# Substitutions in a minibinder against a DUF669 domain-containing protein

The target is a DUF669 domain-containing protein.

Target sequence: MAVDFSAFDKKVDLDALQEEVKNADLSSFEDVPDGTYIVGFDKMEIKPTKAKDKLMFAVQCKIKEGPHKGRLLFFNRVISGNKTSEKWNDGKAIKSVCTWLDKLETETVPEFYNYSDFADCVLDIFQEVQGKVEAEVDWAAKDFNPITINEVFDC

Starting minibinder: SPGGFVTPEEAAAKLRRVKARLREKLDDDIASDAVRRLENIYYKSGVSPNEMDRILDDAEENLLN

This is the structural model for those sequences.
């Protein structure tokens, strides 16, 4: 079966599409450089990994201003299923998430009693910040903790 | 790797293995972000093979192990 390309040409405003092509900015596919950004919080949750052998704290931030506005920054931390060692374990992972969340200064206090309760706690915190709080963050793509919260603002 | 001198070929091979494991084990959006960050480090940051090996160990420890 041959494709009728002219049918696709008829579906579109070609002058408008040609202008879109000329003005397209592919810089959104480039890496976000390390630095300081103002972000909002698009997603924040506890969820199983695709392999379902671990639980993960997962955050998606969106840059709200500057030349990288609209770009996404991710912070993800395994909180169940870590390999235990002298330096790292599930307890330390959970504490690091609570310490990170505490910088959001929400009415809900980040505390761990069990994973079910903690998942609800994280959702409550997310509901307090989504669309209501922006943060100044340091982004360091190479770091174990790539998002450091410096300051929060009501928006 | 401890005590070793990592060649560029070894770092590249390890990068491929870690990317495959990330895509296999993690949700697509999380895996895509992790892979993109590792690729940008490898191709754009000019890190040595030894430093790349350490970064890949950290990624495995924190996300896969």
């Amino acid at each position: 079966m041959a494709v009728d390309f002219s049918a696709f040409d008829k579906k579109v405003d070609l002058d408008a599409l040609q202008e879109e092509v000329k003005n397209a900015d592919l810089s959104s596919f480039e890496d976000v450089p390390d630095g300081t950004y103002i972000v909002g919080f698009d997603k924040m949750e506890i969820k199983p990994t695709k392999a379902k052998d671990k639980l993960m704290f997962a955050v998606q931030c969106k840059i709200k201003e500057g030349p990288h506005k609209g770009r996404l920054l991710f912070f993800n931390r395994v909180i169940s299923g870590n390999k235990t060692s002298e330096k790292w374990n599930d307890g330390k992972a959970i504490k690091s998430v609570c310490t990170w969340l505490d910088k959001l200064e929400t009415e809900t206090v980040p505390e761990f009693y069990n994973y079910s309760d903690f998942a609800d706690c994280v959702l409550d915190i997310f509901q307090e910040v989504q669309g209501k709080v922006e943060a100044e963050v340091d982004w360091a793509a190479k770091d174990f903790n790539p998002i450091t919260i410096n300051e929060v603002f009501d928006c | 790797s401890p005590g070793g001198f990592v060649t560029p070929e070894e770092a590249a091979a390890k990068l491929r293995r870690v990317k495959a494991r990330l895509r296999e084990k993690l949700d697509d959006d999380i895996a895509s972000d992790a892979v993109r960050r590792l690729e940008n480090i490898y191709y754009k940051s000019g890190v040595s093979p030894n430093e790349m090996d350490r970064i890949l160990d950290d990624a495995e420890e924190n996300l896969l192990n």

Every structure and binding outcome here is a computed prediction, with no affinity measurement behind it.

(1) D29S+I30V+D33V was predicted to be deleterious relative to the starting design. It removed two negative charges from the binder's second helix and shortened an isoleucine. Neither design settled into a reliable position on the target, so no contact could explain the difference, and the start remained the running best.

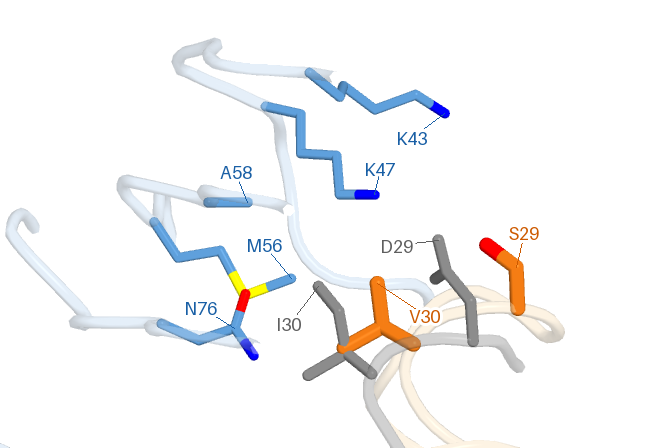
I30V and D29S near target Lys43, Lys47, Met56 and Asn76, with old side chains in gray, new ones in orange and target residues in blue, as in all the close-ups. Dashes in these pictures mark polar contacts in a single prediction; the description keeps to bonds found in a majority of the models.

(2) E24R+K25R+L26N also had a negative predicted effect. Two arginines made the end of the binder's first helix more positive, and the following loop lost a hydrophobic side chain. The binding mode remained uncertain.

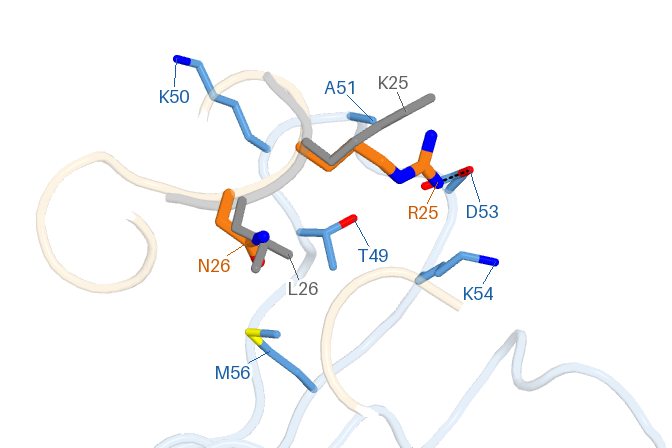
K25R and L26N beside target Thr49, Lys50, Ala51 and Met56.

(3) E61A was predicted to be neutral. Trimming this glutamate in the binder's third helix left the complex as poorly defined as before, and the substitution was not kept.

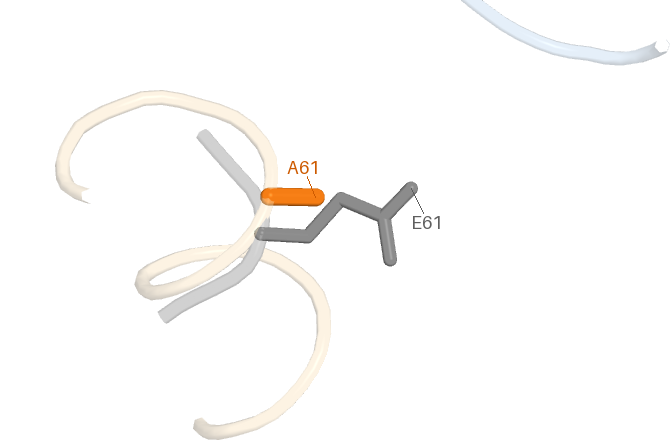
E61A, with no target residue close enough to draw.

(4) E24P+R37A+N62L came out behind in the prediction. Each binder helix took one substitution. Proline can disrupt a helix, but without a dependable model of the complex, the cause stayed open.

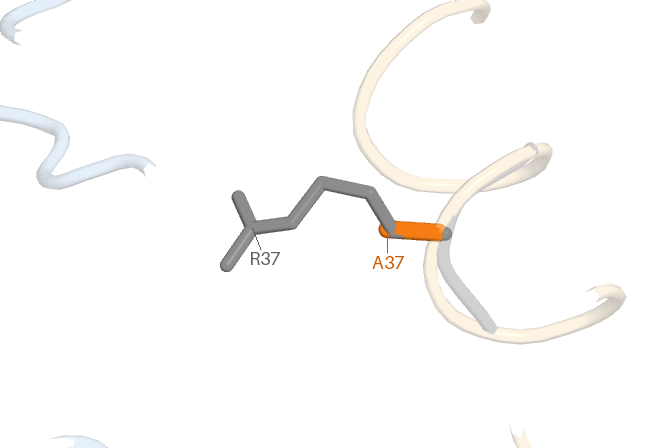
R37A, with the old binder laid onto the new pose and no target residue within drawing range.

(5) R37M was expected to give a weaker binder than the start. Methionine kept a long side chain in the second helix but gave up arginine's charge and hydrogen-bond donors. Those might have mattered, though neither model offered trustworthy contacts.

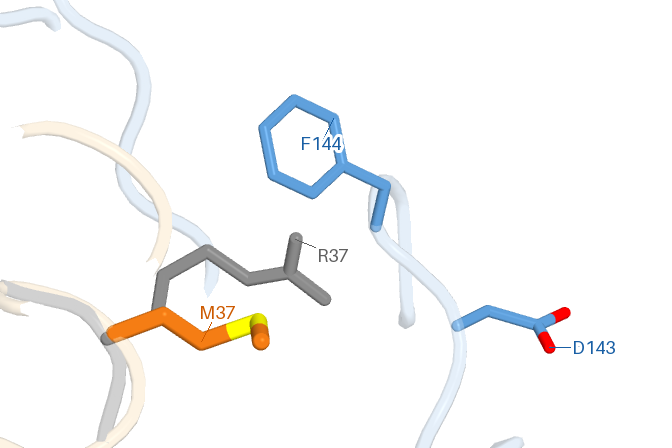
R37M near target Asp143 and Phe144, with the old binder laid onto the new pose.

(6) For D27L+D33F+I41L, the predicted effect was negative. Two binder aspartates, in the loop and second helix, became hydrophobic, while Ile41 changed only in shape. The added nonpolar surface produced no convincing interface.

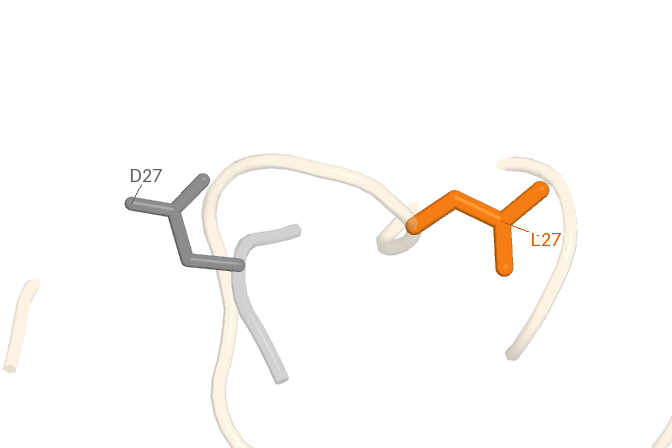
D27L, with the old binder laid onto the new pose and no target residue near enough to show.

(7) L26M+R36K+R37L was predicted to be deleterious. It made two conservative swaps, in the binder's loop and second helix, and again removed the charge at position 37. Docking was still uncertain, and the starting design remained the running best.

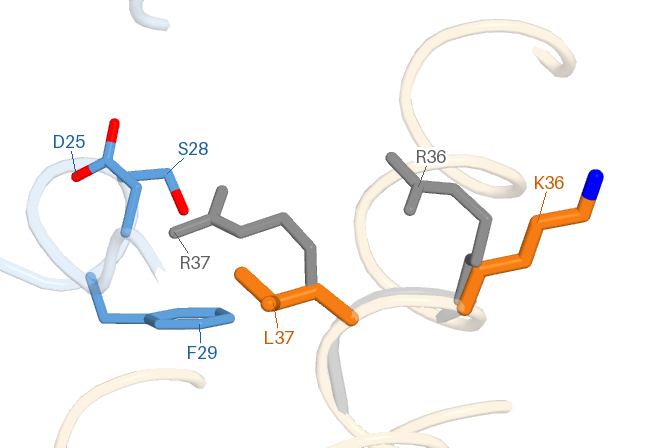
R37L and R36K near target Asp25, Ser28 and Phe29, with the old binder laid onto the new pose.

(8) E24M+K25N+N62H came out far ahead in the prediction and became the running best. A well-defined complex appeared. In the binder's third helix, His62 hydrogen-bonded to target Arg77, packed against Arg77, Phe144 and Asn145, and formed a backbone-to-backbone hydrogen bond with Val78. Its ring suited a site with both polar and aromatic neighbours.

At the end of the first helix, binder Asn25 paired its backbone with target Lys50 and Ala51 and rested against Ala51, while Met24 only grazed Lys50. Losing binder Lys25 may have eased the approach to this lysine-rich target loop, but no single substitution could take the credit.

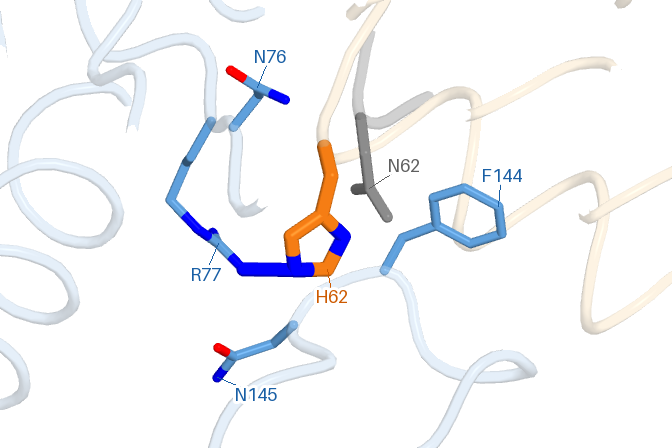
N62H among target Asn76, Arg77, Phe144 and Asn145.

(9) L26W+E61W+L63V had a strongly negative predicted effect. In the running best, binder Leu26 lay against target Thr49 and Met56, Glu61 against Trp88, and Leu63 against Asn76 and Phe144. The variant had no reliable binding mode. The tryptophans may have been too bulky, or valine too short to fill the leucine's place.

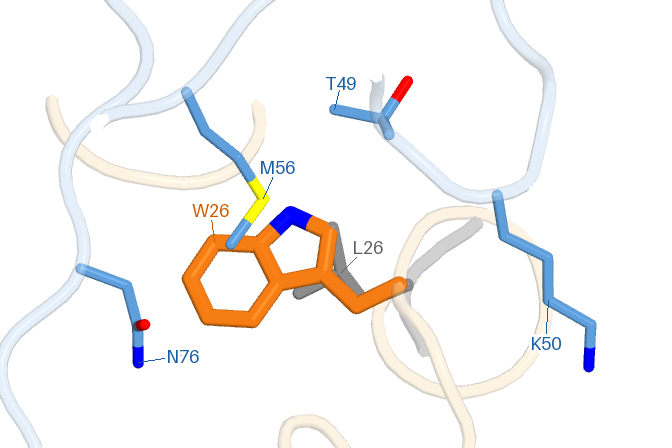
L26W beside target Thr49, Lys50, Met56 and Asn76.

(10) L26V+L38V+H62Y was expected to bind more weakly than the running best. In the binder's loop, Val26 merely brushed target Lys50 and Met56, where leucine had packed on Thr49 and Met56. Binder Val38 still reached target Phe144, and Tyr62 kept the histidine's contacts while adding target Phe75. Looser packing at position 26 was the most visible loss and a plausible cause.

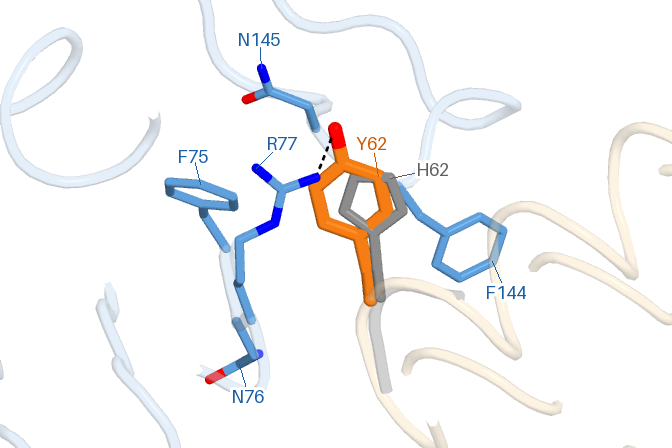
H62Y among target Phe75, Asn76, Arg77, Phe144 and Asn145.

(11) I55Y+A59Q+H62I fell far behind in the prediction. All three sites lay in the binder's third helix, where Ile55 had packed on target Lys142, Ala59 on Phe144, and His62 on both Arg77 and Phe144. The complex lost its definition. Larger residues at 55 and 59 may have crowded the target loop, and isoleucine offered neither a flat ring nor a polar group at 62.

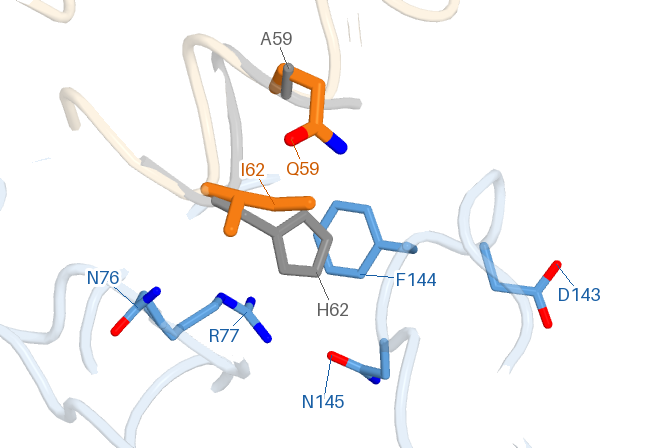
H62I and A59Q near target Asn76, Arg77, Asp143, Phe144 and Asn145.

(12) N65A was predicted to be beneficial and became the running best, joining E24M+K25N+N62H. The binder's terminal asparagine had made backbone-mediated hydrogen bonds with target Lys54 and Lys83 and packed on Lys83. Alanine instead sat against target Asn82, and binder Glu61 gained a salt bridge to target Arg77. The smaller residue may have let the end of the helix settle more comfortably.

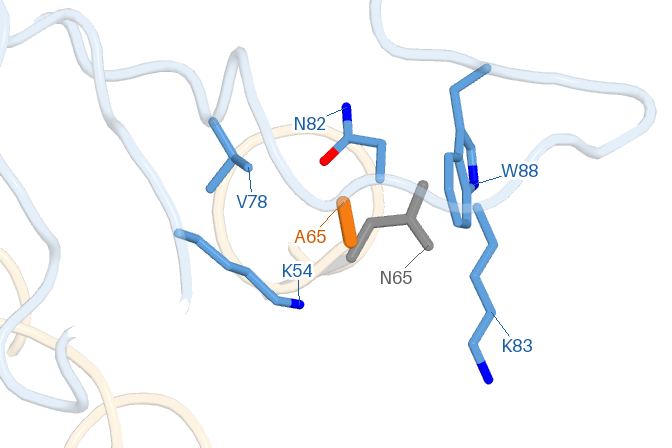
N65A beside target Lys54, Val78, Asn82, Lys83 and Trp88.

(13) M24F+R37K+A65M was predicted to weaken binding. Binder Phe24 touched target Lys50 as lightly as methionine had. Binder Arg37 had packed against target Trp139, Ala141, Phe144 and Pro146 and hydrogen-bonded to the backbone of Ala141 and Asp143. Lysine kept those bonds but lost Trp139 and Pro146, perhaps for lack of arginine's broad, flat tip.

Binder Met65 traded packing on target Asn82 for scattered glancing contacts. Binder Asp58 also lost its hydrogen bond to the target's Phe144 backbone, although it escaped a like-charge approach to Asp143. Several losses could thus have contributed.

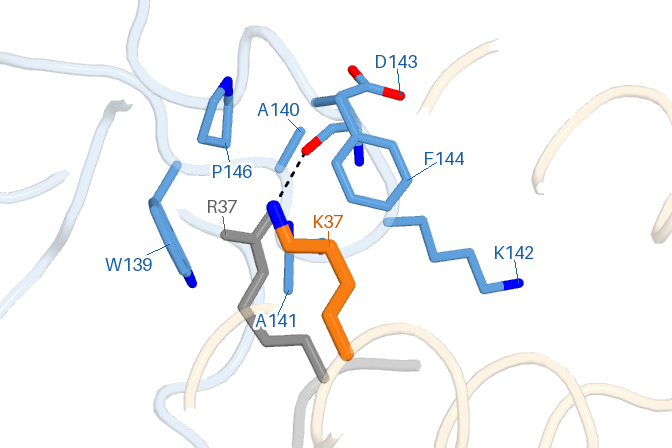
R37K against the target segment from Trp139 to Pro146.

(14) L26E was predicted to be strongly deleterious. The binder's loop leucine had packed on target Thr49 and Met56, with a backbone hydrogen bond to Lys50. With glutamate, no dependable complex remained. Despite the nearby lysine, this spot appeared to call for a fitted hydrophobic side chain, consistent with the earlier variants carrying valine or tryptophan there.

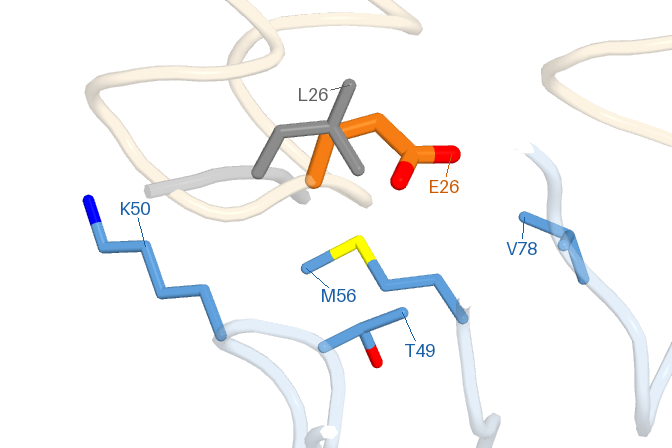
L26E beside target Thr49, Lys50, Met56 and Val78.

(15) E61M made essentially no difference to the prediction and was not kept. Methionine gave up the salt bridge to target Arg77 but still packed on Trp88. Binder His62 gained contact with that tryptophan too, and Ala65 with target Lys54. Either the added packing compensated, or the salt bridge contributed little.

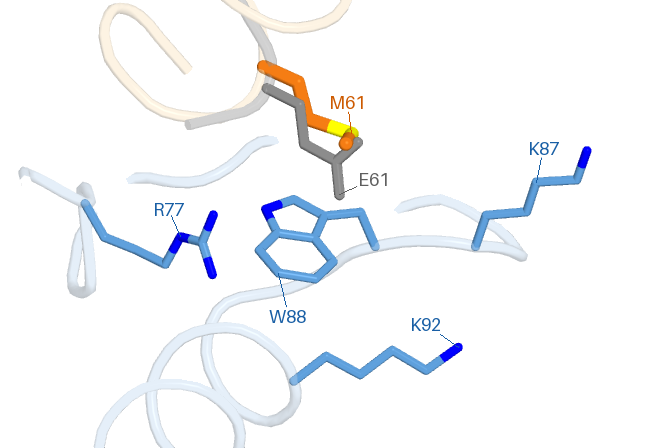
E61M near target Arg77, Lys87, Trp88 and Lys92.

(16) R37L was expected to make a much weaker binder. Leucine could not donate the hydrogen bonds that binder Arg37 made to the target backbone at Ala141 and Asp143, and it had less reach toward Trp139 and Pro146. The modelled binding mode became unreliable. This single substitution suggested that hydrophobicity alone could not replace arginine's combination of packing and polar bonding.

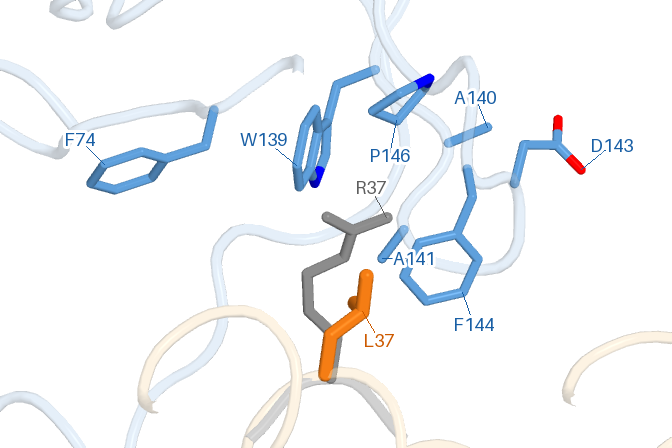
R37L near target Phe74, Trp139, Ala141, Asp143, Phe144 and Pro146, with the variant laid onto the earlier design's pose.

(17) The predicted effect of D27E+A59S+A65M was large and negative. Binder Glu27 preserved the salt bridge to target Lys47 and added packing on Lys50. Next door, however, binder Asn25 lost its packing on target Ala51, and Leu26 lost both Thr49 and its hydrogen bond to Lys50.

Binder Ser59 made no lasting contact where alanine had met target Phe144, and Met65 again only skimmed the surface. New contacts from binder Asp29 to target Lys43 and from His62 to Trp88 evidently did not compensate. The longer acid may have displaced the loop, and serine may have been too polar beside the ring, but these effects were not separated.

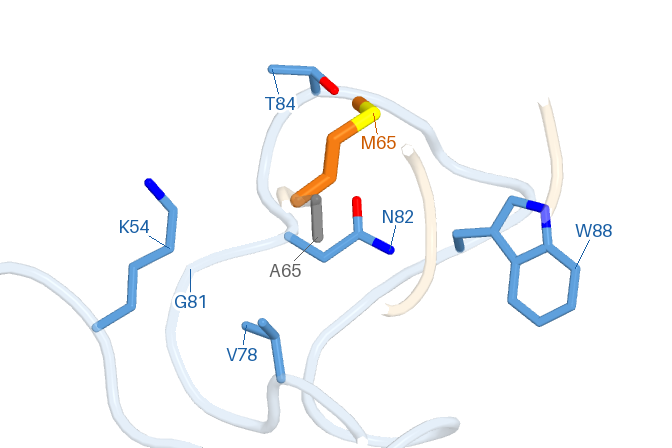
A65M near target Lys54, Val78, Gly81, Asn82, Thr84 and Trp88.

(18) L64D came out far behind in the prediction. Binder Leu64 had made only faint contact with target Lys54 and Val78, yet aspartate left no well-defined complex. The contacts did not explain so large an effect. Aspartate is a poor helix former, particularly near a helix's C-terminal end, so it may have unsettled the binder itself.

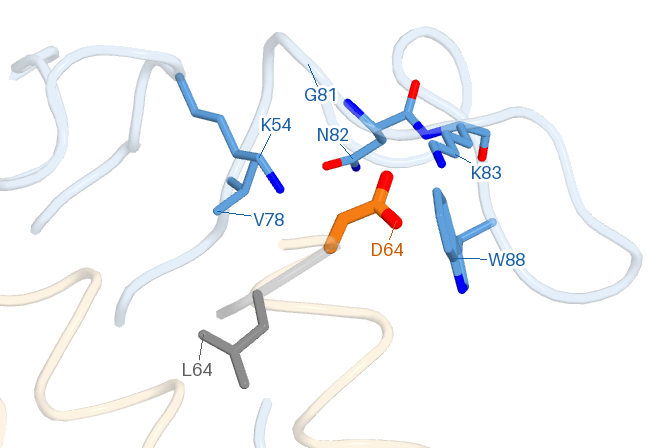
L64D near target Lys54, Val78, Asn82 and Lys83, with the variant laid onto the earlier design's pose.

(19) H62Y was predicted to be neutral and was not carried forward. Tyrosine kept the packing on target Arg77 and Phe144 and the backbone bond with Val78, adding Asn145 but dropping the hydrogen bond to Arg77. Elsewhere, binder Arg37 lost contact with target Phe144, Glu51 lost its salt bridge to Lys142, and Asp58 moved clear of the like-charged Asp143. Either ring apparently served, which pointed to the valines as the likelier liabilities in variant 10.

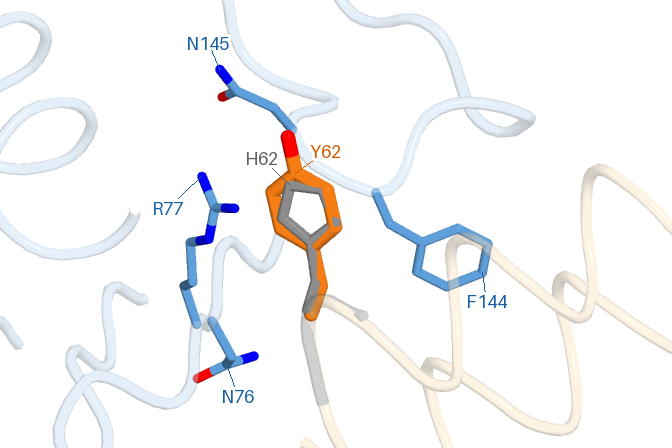
H62Y among target Asn76, Arg77, Phe144 and Asn145.

The best design overall was variant 12, carrying E24M+K25N+N62H+N65A. It had a confidently modelled interface and was predicted to be a far stronger binder than the start.

Final sequence: SPGGFVTPEEAAAKLRRVKARLRMNLDDDIASDAVRRLENIYYKSGVSPNEMDRILDDAEEHLLA

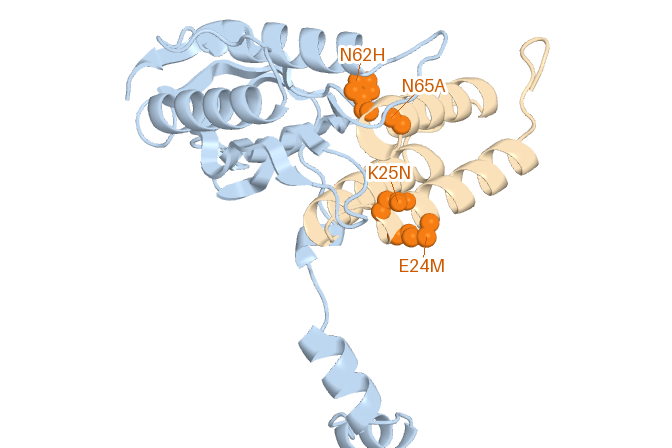
The final complex, with the target in pale blue, the binder in pale orange and side chains that differ from the start as orange spheres.

The predictions favored a binder that surrounded target Phe144, using Arg37, Leu38, Asp58, Ala59, His62 and Leu63. Arginine at binder position 37 had the clearest support, combining packing with hydrogen bonds to the target backbone. Position 62 accepted a polar aromatic ring, histidine or tyrosine, against target Arg77. At a second patch, the models favored binder Leu26 on target Thr49 and Met56, flanked by the backbone bonds of Asn25 and a salt bridge from Asp27 to target Lys47. Alanine was preferred at binder position 65, while 61 tolerated glutamate or methionine.

The clearest things to avoid, according to the predictions, were an acid at binder position 26 or 64 and leucine at 37. Resizing Leu26, replacing Ala59 and putting methionine at 65 also looked unfavorable, though those substitutions were only tried in combination with others.